Client: The target is a reactive intermediate/imine deaminase from Bacteroidota, possibly just one domain of it, and the binder is a nanobody.

Target sequence: MSNKIPYSPSLKTNDLLFISGQVGIDPAISKLKNESFESELRQVMDNLLTELKAHGLSFQDLVSTVIYLKDMKQYTELNNVYGSYFNGTYPTRTCIAVTDLPVGASVEISGIAQLK

Starting design: QVQLQESGGGLVQAGGSLRLSCAASGRLSLRILMGWFRQAPGKEREFVTAINWSTGSTNYADSVKGRFTISRDNAKNTAYLQMNSLKPEDTAVYYCAGIDFDASAGRVRPKYWGQGTQVTVSS

Modelled complex:
């Protein structure tokens, strides 16, 4: 069965790892973890960390993120939860509101990390 | 290809404990979840728990939260399910599952299944 979607989960170049946008799909059950915005966002962060760890990296190696929100009213909660994954030093960040996201997601995050 | 070997099932009285093991052969990708599903007679197979192999994050079905604990031993490529405070309702065949993380985002997700192990909780 062919189910190819035309993107790479991540790609290395010279000194950088480019990470495709992550949504809050729980891979164990292939469903959005949407009990709350926080639960969905924590799943996004876990999926992002999975890609980082596949390349021997952690959140400390992120240099840039782009955050897409369905509803900017979630901005304060976004900052609280997202920020808890960093130790006072943050990647650069763009956060914008969008009309829609894949699979009915409320948040999607892409990133760029520095390779070690 | 990942192959899963389960062990640890059996008969136990209500309130008792069992520990299931799921040993994976071959090299586990850092992009894999390992976990358990269960199937009681006449019912559909249902999610019990899983652990993200790389991050250590865990999920539990509501019916087992606080009673079951999943863990991993990366050196042995083995996941463990500690089942405490067992109830007759926990009686089922428990299937270890491996889920390739890269196949999850809008794709058909291959799952690797163990052979199943019977857990029977008598009252």

How does the nanobody sit?

Consultant: Every structure and binding effect here is a computer prediction, not a laboratory measurement. Numbering runs sequentially along each chain rather than by an antibody scheme. CDR1 and CDR2 lie against the target's helical stretch from D46 to A54. The binder's L33, F47 and I99 cover a target loop around P27 and A28, while CDR3 reaches toward target I5.

Client: The first trial makes two replacements, S57Q and R107D. What happens?

Consultant: S57 in CDR2 hydrogen-bonds to target D46, and R107 in CDR3 rests on target I5. Predicted affinity decreases sharply, and the variant cannot be placed reliably. Either the longer glutamine or the charge reversal could be responsible.

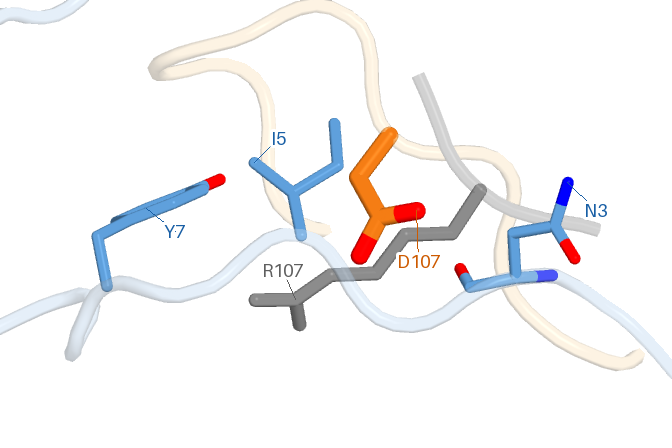
R107D is shown near target N3, I5 and Y7, with the old side chain gray, the new one orange and target residues blue. Dashes in these pictures mark polar contacts in a single prediction; the discussion ignores those that don't recur across predictions.

Client: What about S54Q with T55Y?

Consultant: In CDR2, S54 touches target K53. T55 hydrogen-bonds to target D46 and nestles among D46, L49 and T50. The pair is predicted to weaken binding greatly, leaving no trustworthy pose. Tyrosine may be too large for the threonine's niche, though S54Q could contribute.

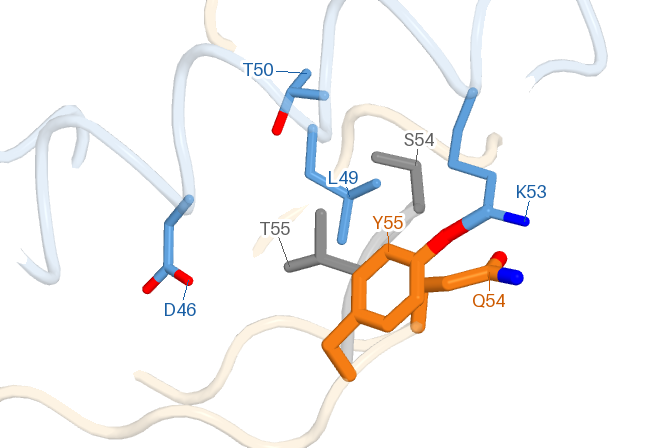
T55Y and S54Q are shown with target D46, L49, T50 and K53.

Client: And S57R with F101I?

Consultant: Besides the serine's bond to target D46, this involves a CDR3 ring lying on target P27, N47 and T50. Predicted binding is much weaker, with no dependable placement. Isoleucine may cover that surface poorly, but this trial cannot separate the replacements.

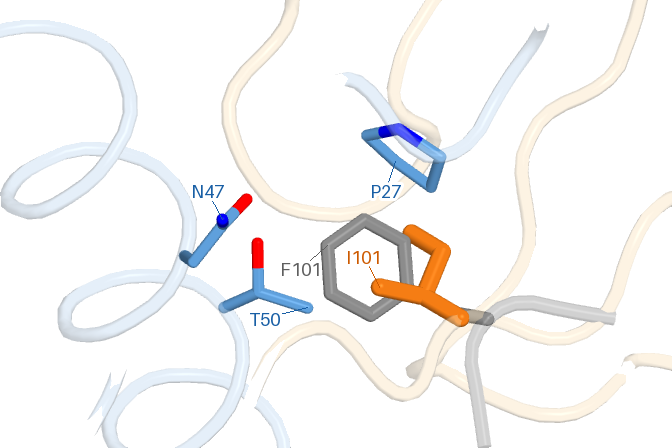
F101I is shown with target P27, N47 and T50.

Client: How do T55G, D102S and R107Y fare together?

Consultant: T55 sits on the target helix, D102 grazes target P9, and R107 meets target I5. Predicted affinity decreases steeply, and the pose is uncertain. Glycine removes both the threonine's hydroxyl and its methyl group, a plausible cause among three.

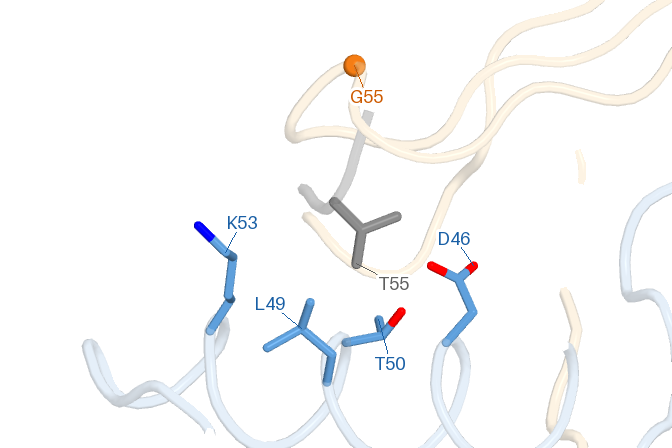
T55G, laid onto the earlier design's pose, is shown with target D46, L49, T50 and K53.

Client: What comes of R31F, I99L and A105H?

Consultant: R31 in CDR1 forms a salt bridge with target E51 and touches A54. I99 contacts target A28, and A105 brushes target I5 and Y7. The set is predicted to impair binding severely, and no convincing complex emerges. Phenylalanine cannot pair with glutamate as arginine does, which may explain part of it.

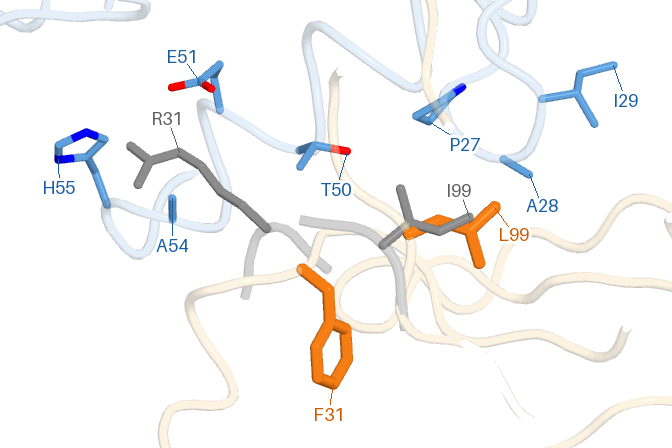
R31F and I99L, laid onto the earlier design's pose, are shown with target P27, A28, I29, T50, E51, A54 and H55.

Client: What does S57R do alone?

Consultant: It replaces the serine bonded to target D46, and predicted affinity decreases, again without a reliable pose. Arginine could pair with aspartate, but nearby target R42 and K33 may repel it. The loss is smaller than with F101I included, suggesting that the binder's F101 matters too.

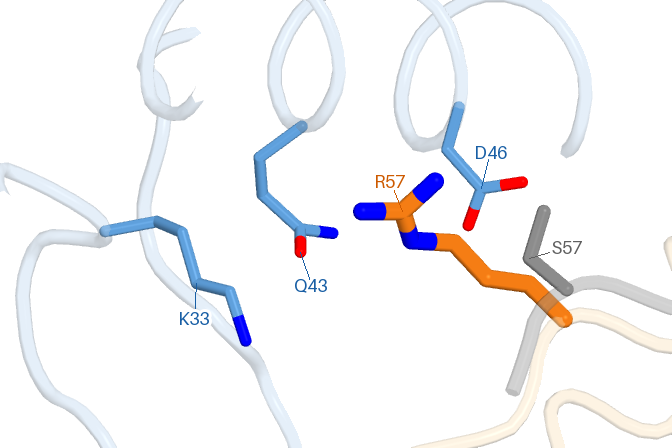
S57R is shown with target K33, Q43 and D46.

Client: And S57F?

Consultant: The same hydrogen bond to target D46 is at stake. This replacement is predicted to strengthen binding, and the variant becomes the parent sequence. The ring lies across target R42, Q43 and D46, while binder N59 gains a hydrogen bond to Q43. Even polar residues have carbon-rich stems, and covering them with an uncharged ring apparently outweighs the serine's bond.

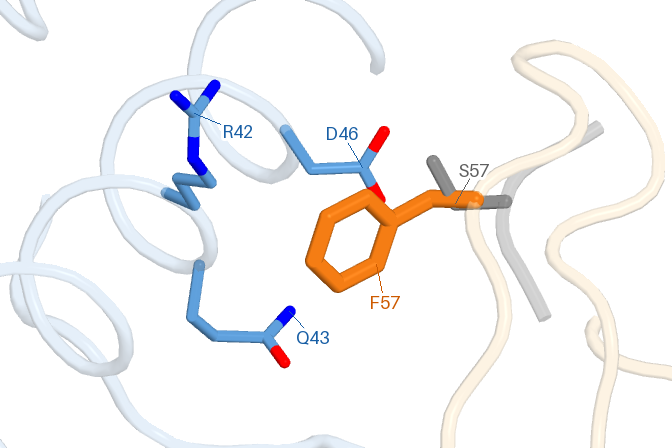
S57F is shown with target R42, Q43 and D46.

Client: On that parent sequence, what about T55R, D102N and G106N?

Consultant: T55 holds target D46, whereas D102 and G106 only skim target P9 and I5, respectively. Predicted binding is far weaker, and the placement is unresolved. Crowding by arginine at the helix is one possible reason.

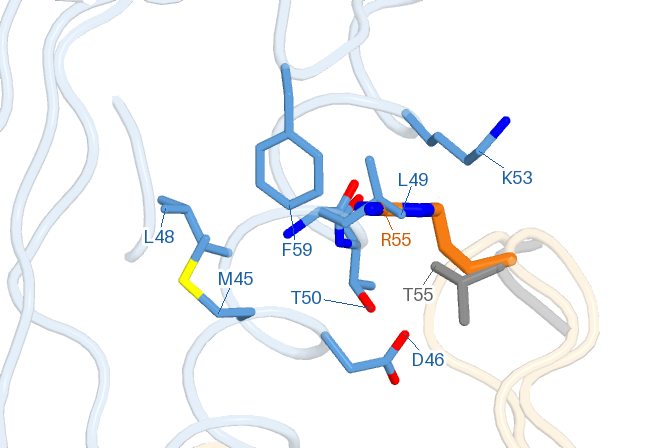
T55R, laid onto the earlier design's pose, is shown with target M45, D46, L48, L49, T50, K53 and F59.

Client: What follows from A103G?

Consultant: The backbone of the binder's A103 hydrogen-bonds to target Y7. Predicted affinity increases, so the glycine joins the parent sequence. It makes only glancing contact with target Q22 and E51, and binder A105 now supplies the backbone bond to Y7. Glycine's flexibility may let CDR3 settle more comfortably.

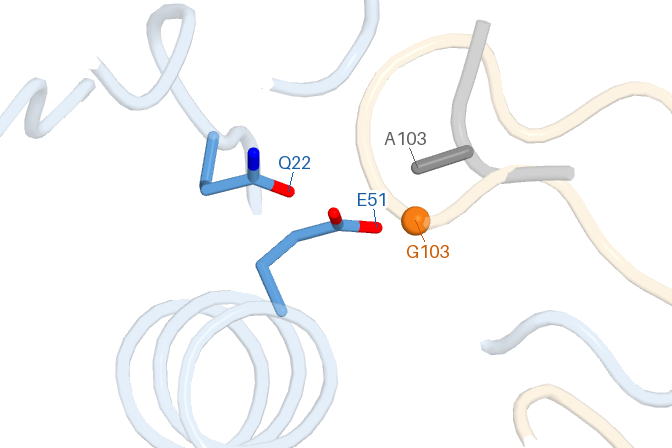
A103G is shown with target Q22 and E51.

Client: How about L33I, T55H and V108M?

Consultant: L33 covers target P27 and A28, T55 sits against target D46, L49 and T50, and the V108 backbone bonds to target S30. Together they are predicted to weaken binding greatly, with no credible pose. Histidine may fit the threonine's space badly, though nothing isolates it.

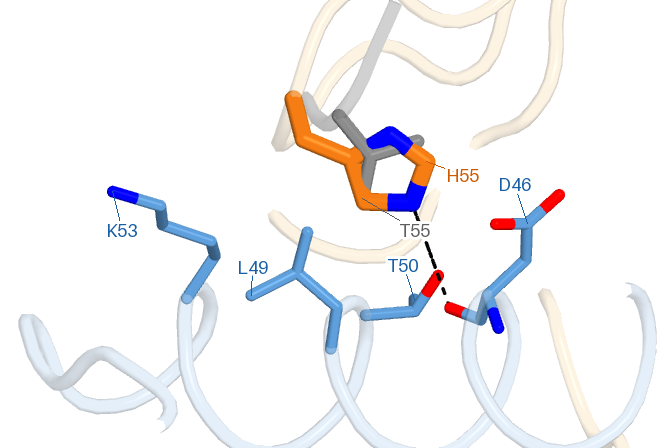
T55H is shown with target D46, L49, T50 and K53.

Client: And D100E with A105L?

Consultant: D100 has no lasting target contact, and A105 bonds through its backbone to target Y7. Predicted binding is stronger, and both enter the parent sequence. L105 keeps that bond and adds hydrophobic contact with target I5. That may explain the gain, although E100, still without steady contact, could influence the loop's shape.

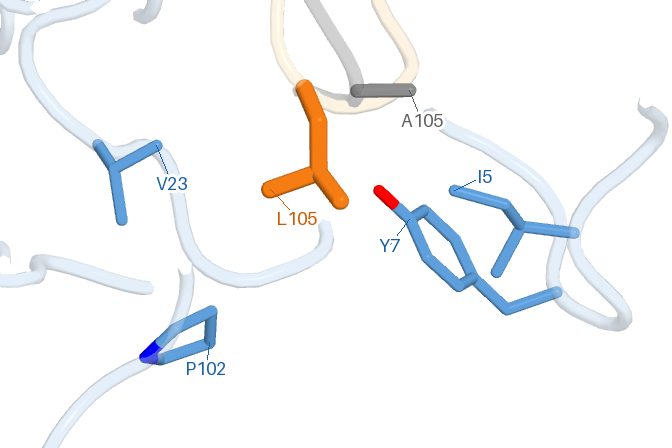
A105L is shown with target I5, Y7, V23 and P102.

Client: What happens with L33I and R107K?

Consultant: L33 rests on target P27 and A28, and R107 now just grazes target N3 and K4. Predicted affinity is essentially unchanged, so the parent sequence stays. I33 touches only P27, the K107 backbone bonds to target S30, and L105 leaves target I5. The gains and losses appear to cancel.

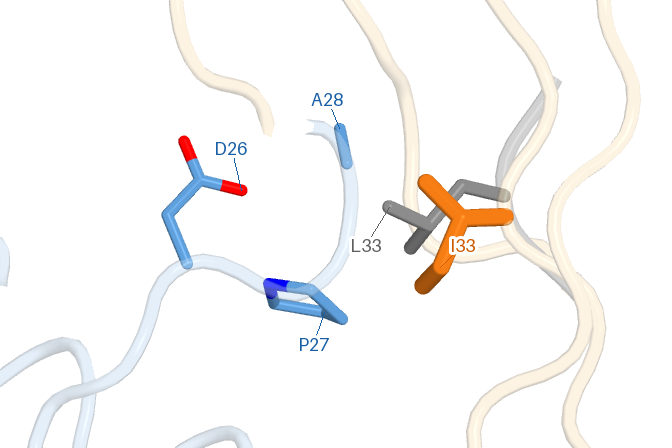
L33I is shown with target D26, P27 and A28.

Client: What about G106F?

Consultant: This CDR3 glycine has no consistent target contact in the parent sequence. Predicted binding stays about level, and the replacement is not kept. The ring reaches target I5, I25 and V103, but binder L105 trades I5 and its bond to Y7 for target I25, P27 and N47. The new packing seems to be offset by what its neighbour gives up.

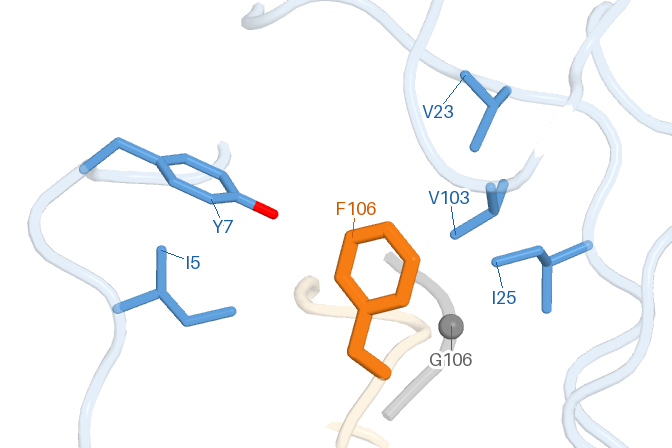
G106F, with the old binder laid onto the new pose, is shown with target I5, Y7, V23, I25 and V103.

Client: And A50L with R107L?

Consultant: Both residues make only faint contact, A50 with target A28 and R107 with target N3 and K4. The pair is predicted to impair binding heavily, and the pose becomes unreliable. Such light contacts do not explain the loss, though leucine at 50 might crowd the target loop.

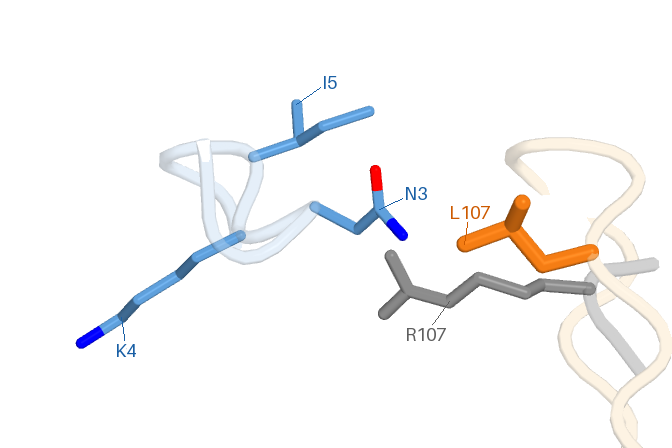
R107L is shown with target N3, K4 and I5.

Client: How do T55N and V108K do?

Consultant: T55 bonds to target D46 and packs into the helix surface, while V108 now leans on target P27. Predicted affinity decreases markedly, with no settled pose. Asparagine can hydrogen-bond but lacks threonine's compact branch, and lysine puts charge at a hydrophobic contact, so either may be at fault.

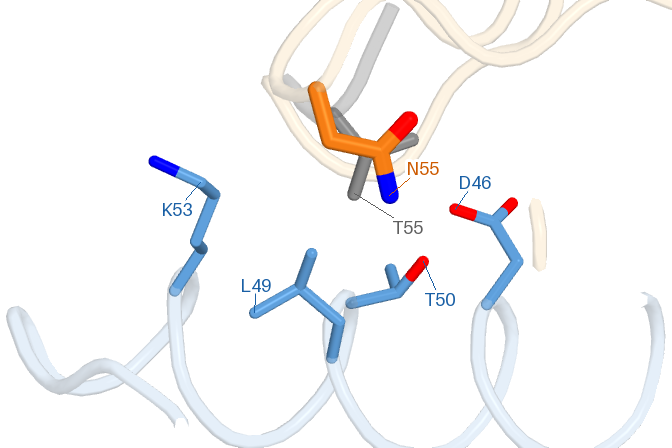
T55N, laid onto the earlier design's pose, is shown with target D46, L49, T50 and K53.

Client: What about N52L?

Consultant: N52 in CDR2 hydrogen-bonds to target D46 and T50. With this single replacement, predicted binding is much weaker and the complex is poorly defined. Leucine is similar in size but cannot make those bonds, so the polar amide is probably what counts.

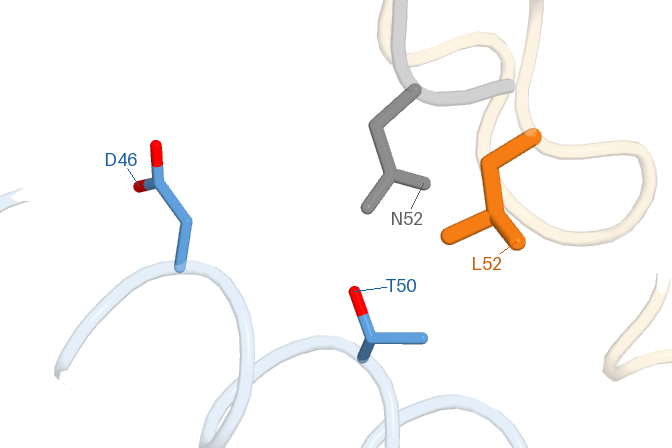
N52L is shown with target D46 and T50.

Client: And N59K?

Consultant: N59 hydrogen-bonds to target D26, K33 and Q43, and also packs against K33. Lysine is predicted to weaken binding greatly. It forms a salt bridge with D26 but loses the other partners, and binder L105 slips off target I5. One charge pair seems a poor substitute for an amide that both donates and accepts hydrogen bonds.

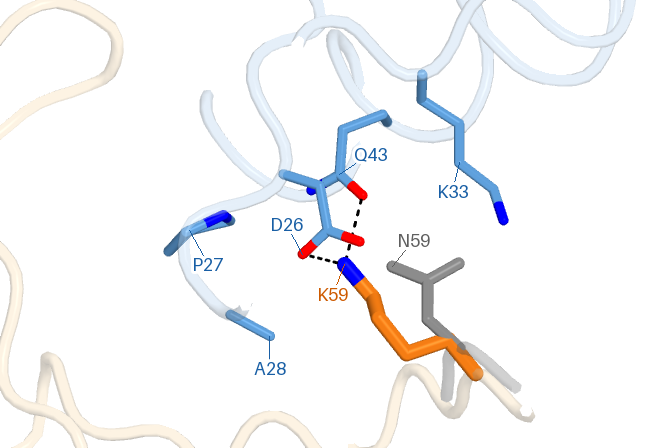
N59K is shown with target D26, P27, A28, K33 and Q43.

Client: What do L30I, L33V and G106F give together?

Consultant: L30 touches target A54, L33 covers target P27 and A28, and G106 has no steady partner. The combination is predicted to improve binding and becomes the parent sequence. I30 reaches target K53 as well as A54, V33 keeps both loop contacts, and F106 takes over target I5 from L105 while also meeting target V103. Since G106F alone is neutral, the gain probably needs at least one of the CDR1 replacements.

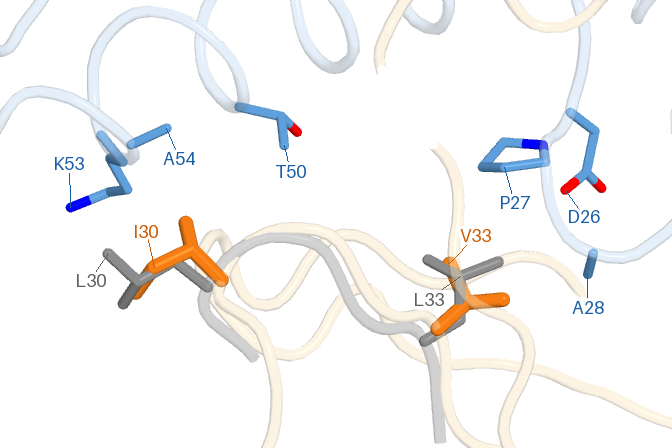
L33V and L30I are shown with target D26, P27, A28, T50, K53 and A54.

Client: And V33L with I99A?

Consultant: V33 sits on target P27 and A28, and I99 on A28. Predicted affinity decreases sharply. L33 retains both contacts, but A99 no longer holds A28, and binder F101 loses target P27. Earlier parent sequences carry leucine at 33, so shortening I99 is the likelier cause.

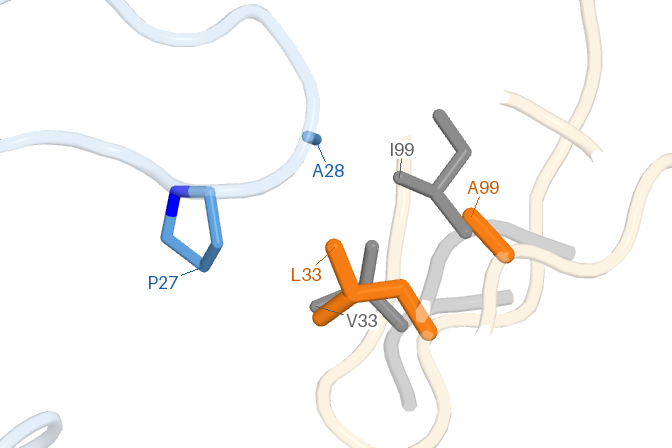
V33L and I99A are shown with target P27 and A28.

Client: Which design is best overall?

Consultant: The parent sequence carrying L30I, L33V, S57F, D100E, A103G, A105L and G106F. Its predicted binding is far stronger than the starting design's, and its interface is modelled with confidence.

Final design: QVQLQESGGGLVQAGGSLRLSCAASGRLSIRIVMGWFRQAPGKEREFVTAINWSTGFTNYADSVKGRFTISRDNAKNTAYLQMNSLKPEDTAVYYCAGIEFDGSLFRVRPKYWGQGTQVTVSS

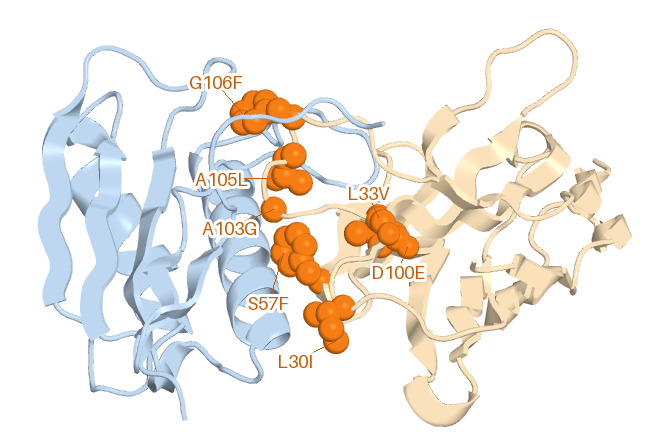
The whole final complex is shown with the target pale blue, the binder pale orange and side chains that differ from the start as orange spheres.

Client: So what does this target want from a binder?

Consultant: The predictions favor a precise polar core in CDR2, with N52 bonding to target D46 and T50, and N59 to target D26, K33 and Q43. Beside them, they favor an aromatic ring at 57 and the compact T55, although every replacement of that threonine comes with other changes.

Around this core they favor hydrophobic cover: binder V33, F47, I99 and F101 on the target loop from P27 to I29, and I30 on the helix, next to R31's salt bridge with target E51. In CDR3, glycine suits 103, while L105 and F106 meet target I25, I5 and V103, though the ring brings no predicted gain alone.

Avoid positive side chains at 57 and 59 and a nonpolar one at 52. Be wary of altering T55, shrinking I99 or removing the ring of F101.